# A nanobody against a firefly SWIM-type domain-containing protein

The surface this nanobody covers is mostly helical, with hydrophobic side chains set among charged ones. It belongs to a SWIM-type domain-containing protein from Lampyrinae. All the complexes here are computer models, and all binding outcomes are predictions drawn from them.

Target: MALVRELSFALLNDAEESYKQNGKFLEEVLQSLHDVFGEVFVKSADFLETGEVVRYETPNAIRAVLKVGNKKEVYTLFDDINFCHCGTFARVLSGEGLLTCEHVLAARLARISGRMKVNRLTDLQYVEFVSDLVDYIKE

Starting nanobody: QVQLQESGGGLVQAGGSLRLSCAASGSSVSNKIMGWYRQAPGKQREFVAISSPLFNLYAGSVKGRFTISRDNAKNTVYLQMNSLEPEDTAVYYCNVLIDLQFYWGQGTQVTVSA

Predicted starting complex, target first:
Amino acid sequence: MALVRELSFALLNDAEESYKQNGKFLEEVLQSLHDVFGEVFVKSADFLETGEVVRYETPNAIRAVLKVGNKKEVYTLFDDINFCHCGTFARVLSGEGLLTCEHVLAARLARISGRMKVNRLTDLQYVEFVSDLVDYIKE
Amino acid sequence: QVQLQESGGGLVQAGGSLRLSCAASGSSVSNKIMGWYRQAPGKQREFVAISSPLFNLYAGSVKGRFTISRDNAKNTVYLQMNSLEPEDTAVYYCNVLIDLQFYWGQGTQVTVSA
Repeated sequence: MALVRELSFALLNDAEESYKQNGKFLEEVLQSLHDVFGEVFVKSADFLETGEVVRYETPNAIRAVLKVGNKKEVYTLFDDINFCHCGTFARVLSGEGLLTCEHVLAARLARISGRMKVNRLTDLQYVEFVSDLVDYIKE
Repeated sequence: QVQLQESGGGLVQAGGSLRLSCAASGSSVSNKIMGWYRQAPGKQREFVAISSPLFNLYAGSVKGRFTISRDNAKNTVYLQMNSLEPEDTAVYYCNVLIDLQFYWGQGTQVTVSA
């Protein structure tokens, strides 16, 4: 399972390189993403349109967290880490054959396509921000 | 509480054309992702086409022959199917994604004879 997940995320790296070269998601890239991620891709694309992906980073940009959300729910993610506290990701962890959730995928697609907002925090603000995340995840 | 009703299916000879309609009621679908899927006897349901504000996407087996389109005034999505082949024989289902949940129609039968 780990190798399949790694190869699937290599597809996202290829999509990023393609986007850098072409300035848009090519149809063959979208088809490949749909082939691999299925309904999770469809939900992530919807989330990208209806939600917001915000990166909160320290002044030197070494540490960051992401907020992926809409009016109904917001999830905190770490950049480049395949983890989310949502119900879909619980199915990933239970071994139901899912590679990721719509929030992780939406965050990556937002980064690739330049739809991610960036907010810089002071180091103190970042510590407070991460402390709230730790309390949220412990549930 | 959205409800979807497919129509336009039927029997057609190979090489012919059909236009499927999926009328939505109970909710506006103009900014929603909608799709067409199909299931042949003894096979798993498979993706045919998706319409979204950002993109339209087609299964490789139908690309160039099928076209998804919308009429927002009628709250309806269409699937124009040209150059039909016997392998296109299936029940065709429409769906819509609302609040991260898929809602499905009842399906319409398409039969392509040799």

Numbering runs sequentially along each chain, not by an antibody scheme. Each mutant is built from the best design so far and compared with it. Edits are always in the nanobody, whose binding loops are CDR1, CDR2 and CDR3.

## The loops along the helical face

Problem: Should p.Leu54Asp, p.Leu97His and p.Phe102Tyr together be considered a gain-of-binding variant?

Solution: No, predicted binding falls sharply, and no reliable pose emerges. Leu54 in CDR2 originally lies against target Glu49, which may repel an aspartate. In CDR3, Leu97 and Phe102 both cover target Val42 and Lys43, where added polarity may be unwelcome. The starting design stays.

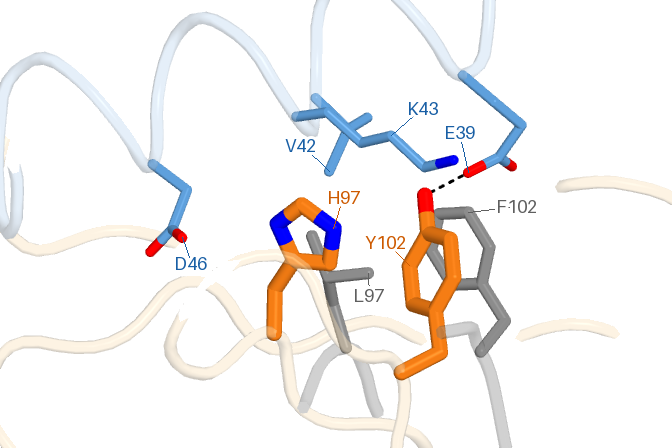
Edits p.Phe102Tyr and p.Leu97His near target Glu39, Val42, Lys43 and Asp46, with old side chains gray, new ones orange and target residues blue. Here and below, any dashes link polar atoms that lie close in one sampled model; the text goes by what most predictions agree on, which may be fewer bonds.

Problem: Could p.Leu57Glu with p.Asp99Asn cost the binder some of its grip?

Solution: Yes, the modelled grip loosens greatly, leaving the binder's placement uncertain. The mutant puts a charge where CDR2's Leu57 meets target Leu30, Gln31 and His34, and removes the charge behind Asp99's salt bridge to target Lys72. Either could matter, and neither is kept.

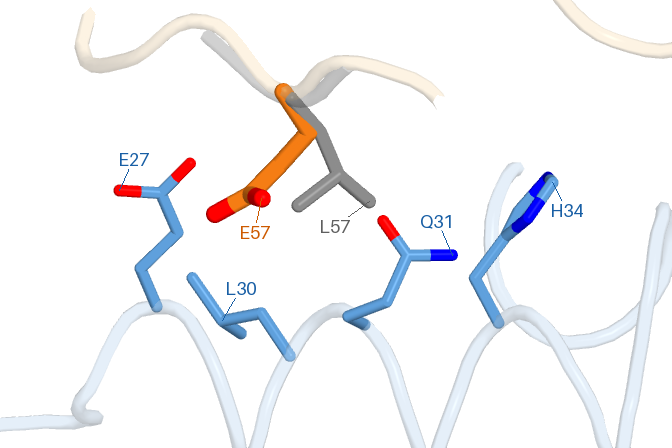
Edit p.Leu57Glu, laid onto the earlier pose, beside target Glu27, Leu30, Gln31 and His34.

Problem: Do p.Tyr58Leu and p.Leu97Asn reduce the binder's affinity?

Solution: Yes, predicted affinity drops steeply, with no trustworthy complex, and both edits are discarded. Tyr58 only grazes target Gln31, whereas Leu97 rests on target Val42, Lys43 and Asp46. Replacing that leucine with a polar amide seems the likelier cause.

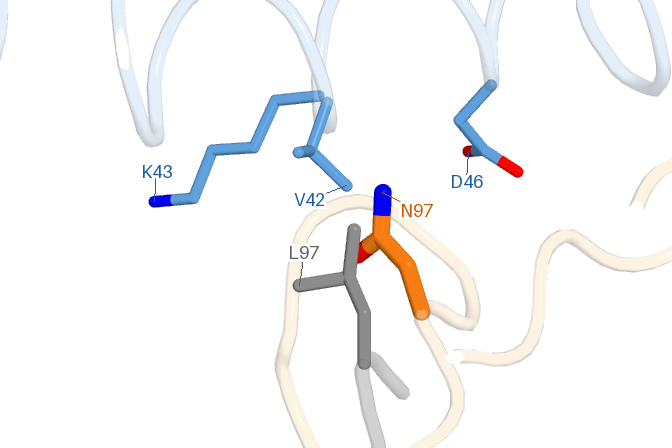
Edit p.Leu97Asn beside target Val42, Lys43 and Asp46.

Problem: Does the mutant carrying p.Ile33Ser, p.Leu97Tyr and p.Phe102Met gain binding?

Solution: No, it is predicted to lose a great deal and finds no convincing pose. Ile33 in CDR1 normally covers target Val42, Ala45 and Asp46, and serine offers much less nonpolar surface. The other edits also replace neighbors of Val42, so the damage may be shared. None is retained.

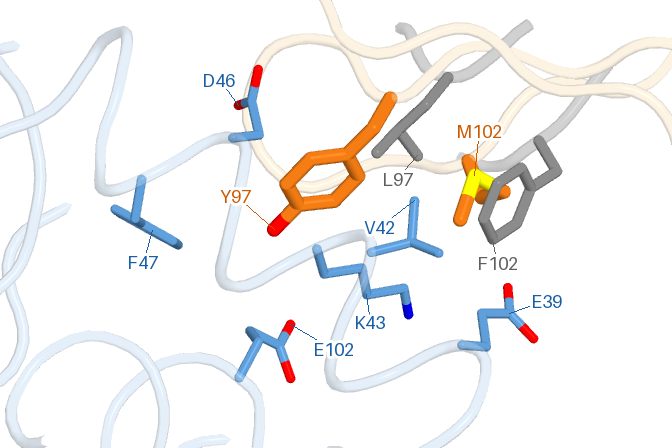
Edits p.Leu97Tyr and p.Phe102Met near target Glu39, Val42, Lys43 and Asp46.

Problem: Could p.Leu54Arg with p.Asp99Trp loosen the binder's grip?

Solution: Yes, the predicted loss is large, and the model cannot place this mutant with confidence. Arginine might pair with target Glu49, Leu54's neighbor, but could also be repelled by target Arg115. Tryptophan cannot replace Asp99's salt bridge. Both edits are dropped.

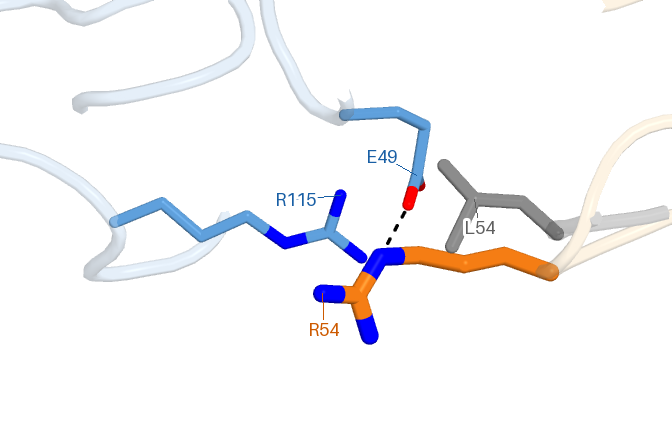
Edit p.Leu54Arg with target Glu49 and Arg115.

## The aromatic positions and CDR3

Problem: Do p.Phe55Tyr, p.Leu100Tyr and p.Phe102Tyr lower affinity?

Solution: Yes, computed affinity decreases, and the mutant is set aside. Phe55 contacts target Leu30, Phe41 and Ala45, but Tyr55 keeps only Leu30. Tyr100 trades leucine's backbone hydrogen bond to target Lys43 for a bond to Asn70. Tyr102 hydrogen-bonds to target Glu39 but leaves Val42, and Leu54 slips off target Glu49. The new polar contacts apparently do not repay the lost packing.

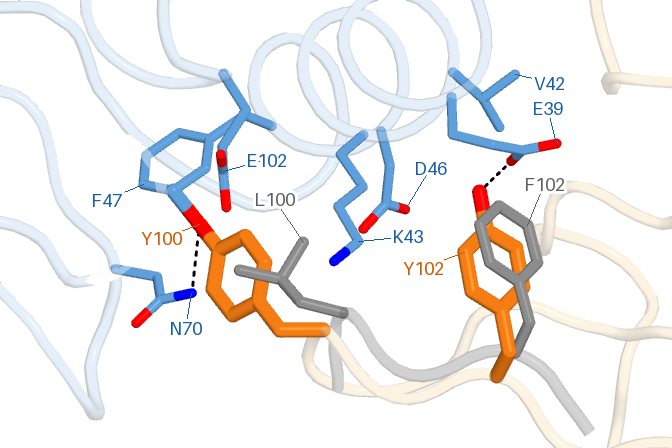
Edits p.Leu100Tyr and p.Phe102Tyr among target Glu39, Val42, Lys43, Phe47 and Asn70.

Problem: Should p.Leu97Phe with p.Phe102Val count as a gain-of-binding variant?

Solution: No, modelled binding is far weaker, without a dependable pose, so the starting design stands. Both positions stay hydrophobic, but one grows and the other shrinks. Their fit over target Val42 and Lys43 may therefore depend on shape as well as greasiness.

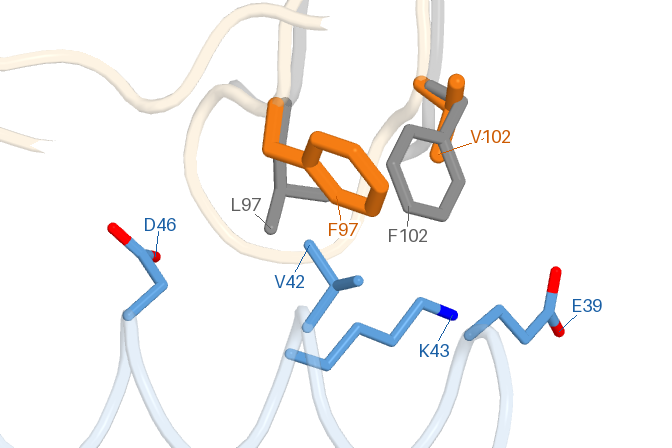
Edits p.Leu97Phe and p.Phe102Val, laid onto the earlier pose, near target Glu39, Val42, Lys43 and Asp46.

Problem: Could p.Tyr58His with p.Leu100Tyr cost the binder some grip?

Solution: No, the predicted grip stays about the same, and the edits are not adopted. His58 makes a backbone hydrogen bond with target Glu27, where tyrosine merely brushed Gln31. Tyr100 keeps target Phe47 and reaches Asn70, but gives up Lys43. Gains and losses may cancel. Tyr100 looks tolerable here, hinting that the triple-tyrosine mutant suffers mainly at position 55 or 102.

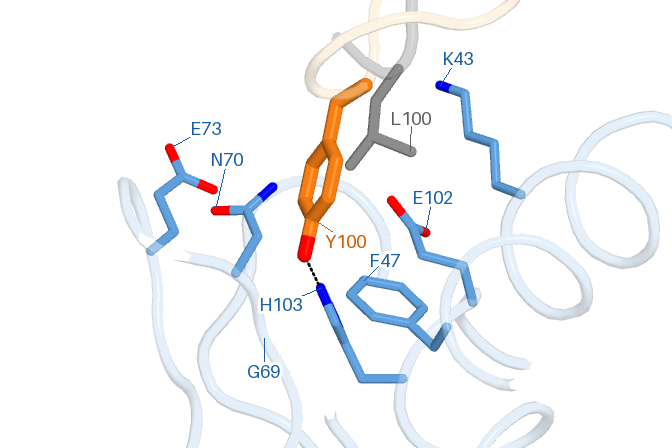
Edit p.Leu100Tyr near target Lys43, Phe47 and Asn70.

## CDR2 and its neighbors

Problem: Do p.Ile33Leu and p.Leu54Trp reduce affinity for the target?

Solution: No, predicted affinity increases. Where Leu54 meets only target Glu49, Trp54 also spreads over Phe25, Leu30, Ala45 and Leu48, and hydrogen-bonds to Ala45's backbone. Leu33 retains target Val42 but loses Ala45 and Asp46. The broad indole ring plausibly drives the gain, though it is not tested alone. This mutant becomes the best design so far.

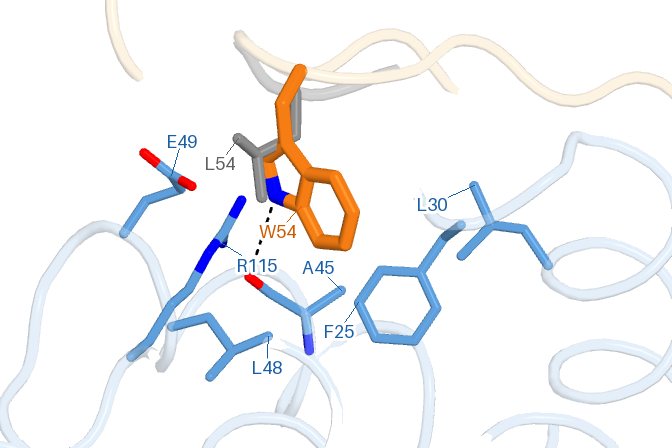
Edit p.Leu54Trp with target Phe25, Leu30, Ala45, Leu48 and Glu49.

Problem: Does p.Phe55Trp with p.Leu57Arg make a gain-of-binding variant?

Solution: No, predicted binding is much weaker, and the binder sits differently. Trp55 hydrogen-bonds to target Asp35 instead of covering Leu30, Phe41 and Ala45. Arg57 meets target His34 and Gly38, abandoning Leu30 and Gln31. The hydrophobic patch may not accommodate the added bulk or charge. Neither edit is carried forward.

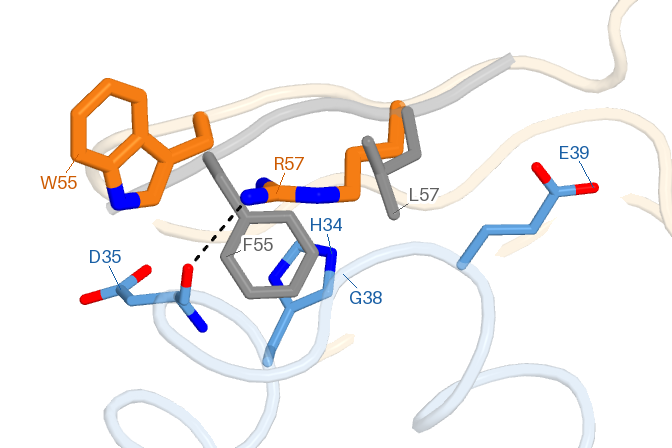
Edits p.Leu57Arg and p.Phe55Trp, with the old binder laid onto the new pose, near target His34, Asp35 and Gly38.

Problem: Could p.Pro53Leu with p.Leu100Asn weaken the binder's hold?

Solution: No, the modelled hold tightens. Pro53 has no lasting target contact, and Leu53 just skims target Glu49. Asn100 loses leucine's contact with target Phe47, but preserves the backbone bond to Lys43 and adds a hydrogen bond to Glu102. An amide seems suited to these charged neighbors, although replacing the rigid proline may help too. Both edits join the best design so far.

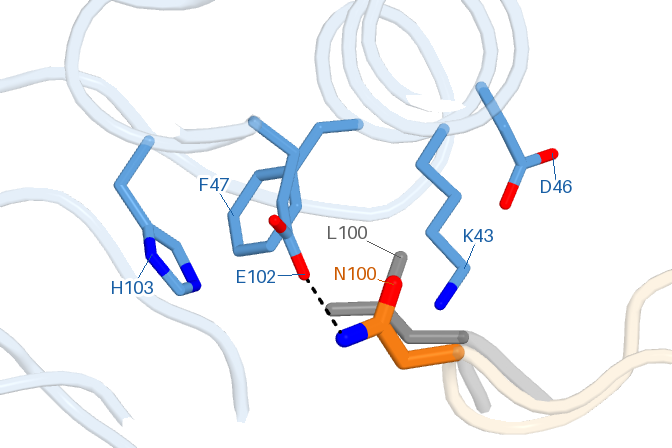
Edit p.Leu100Asn near target Lys43, Phe47 and Glu102.

Problem: Do p.Phe55Trp, p.Leu57Val and p.Phe102Leu reduce affinity?

Solution: Yes, expected affinity falls a long way, and no credible pose remains. Tryptophan may crowd Phe55's site beside target Leu30 and Phe41. The smaller valine and leucine may leave gaps at target His34 and Val42, respectively. Their effects cannot be separated, and all are discarded.

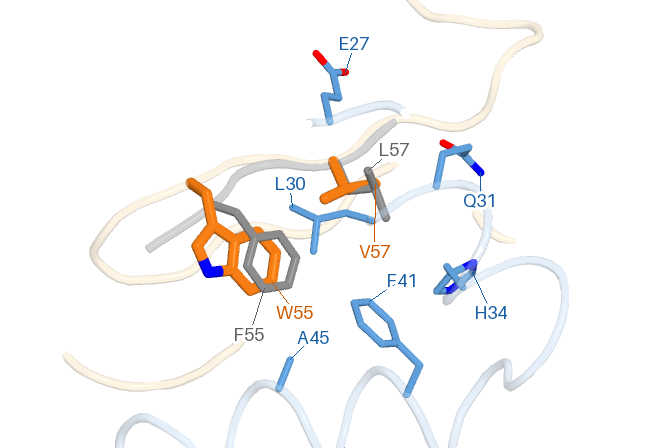
Edits p.Phe55Trp and p.Leu57Val, laid onto the earlier pose, near target Leu30, Gln31, His34, Phe41 and Ala45.

## Around target Val42 and Glu49

Problem: Should p.Ile50Leu with p.Leu97Ala be considered a gain-of-binding variant?

Solution: No, it suffers a large predicted loss and is not kept. CDR2's position 50 still meets target Val42, but the short Ala97 touches only target Asp46, losing Lys43. Asn100's hydrogen bonds vanish and Trp54 leaves target Leu30, despite some new contacts elsewhere. Leu97 may help hold CDR3 in place.

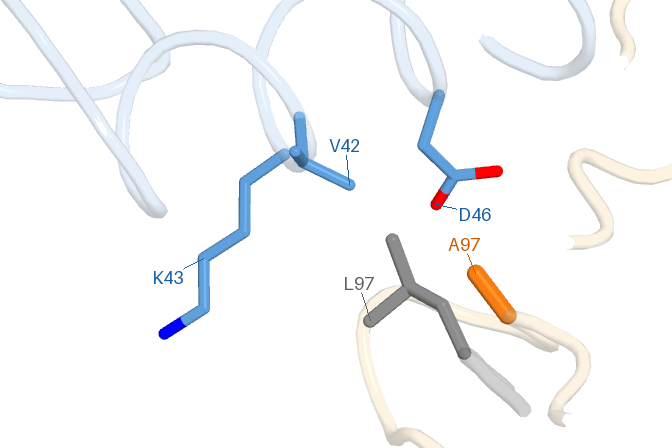
Edit p.Leu97Ala beside target Val42, Lys43 and Asp46.

Problem: Could p.Ile50Glu with p.Leu53Asn cost some grip?

Solution: Yes, the computed grip loosens, so both are dropped. Glu50 keeps isoleucine's contact with target Val42 and adds a hydrogen bond to His34. Asn53, like leucine, hardly reaches target Glu49. The contacts alone do not explain the loss, though shielding a carboxylate from water beside a valine could be costly.

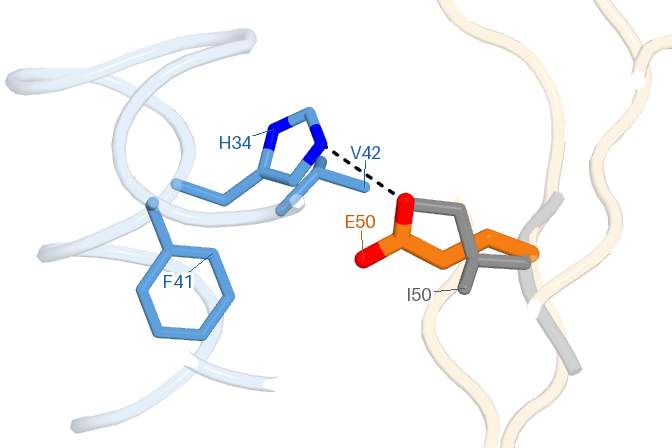
Edit p.Ile50Glu near target His34, Phe41 and Val42.

Problem: Do p.Leu33Ile, p.Trp54Leu and p.Asn56Ile lower the binder's affinity?

Solution: No, predicted affinity rises, and all are kept. The restored Ile33 extends beyond target Val42 to Ala45, Asp46 and Glu49. Leu54 surrenders tryptophan's broad packing but makes a backbone hydrogen bond with Glu49. Binder Ser52 and Leu53 now also bond to that glutamate, and Ile50 reaches target His34. Neither residue at position 56 contacts the target steadily. CDR2 may settle better as a whole, but no single edit can take the credit.

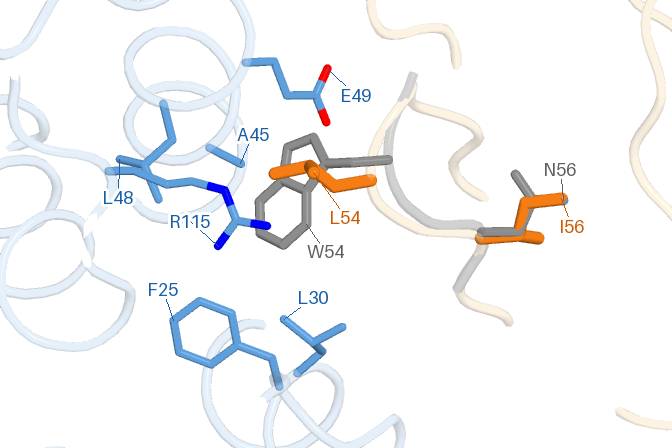
Edits p.Trp54Leu and p.Asn56Ile, with target Phe25, Leu30, Ala45, Leu48 and Glu49.

## The whole interface

This last mutant is the best overall, with a confidently modelled interface and far better predicted binding than the start. Its net edits are p.Pro53Leu, p.Asn56Ile and p.Leu100Asn.

Final nanobody: QVQLQESGGGLVQAGGSLRLSCAASGSSVSNKIMGWYRQAPGKQREFVAISSLLFILYAGSVKGRFTISRDNAKNTVYLQMNSLEPEDTAVYYCNVLIDNQFYWGQGTQVTVSA

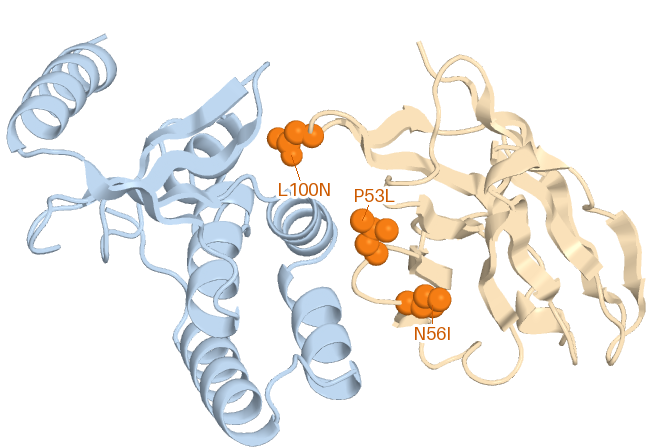
The final complex, with the target pale blue, the binder pale orange and side chains differing from the start as orange spheres.

The predictions favor well-fitted hydrophobic side chains on the target's helices. Binder Ile33, Leu97 and Phe102 surround target Val42, while Phe55 and Leu57 cover the area around target Leu30. Framework Phe47 and CDR2's Ile50 lean on target His34.

Polar contacts complete the favored interface. The binder's stretch from Ser52 to Leu54 hydrogen-bonds to target Glu49, Asn100 bonds to target Lys43 and Glu102, and Lys63 pairs with target Glu27. Asp99 now bonds to target Asn70 rather than Lys72. Position 54 accepts leucine or tryptophan, depending on its surroundings.

The models argue against charges at binder positions 50, 54 and 57, and against replacing Phe55, Leu57, Leu97, Asp99 or Phe102, even with similar residues. Every mutant combines edits, so these cautions describe recurring patterns rather than isolated effects.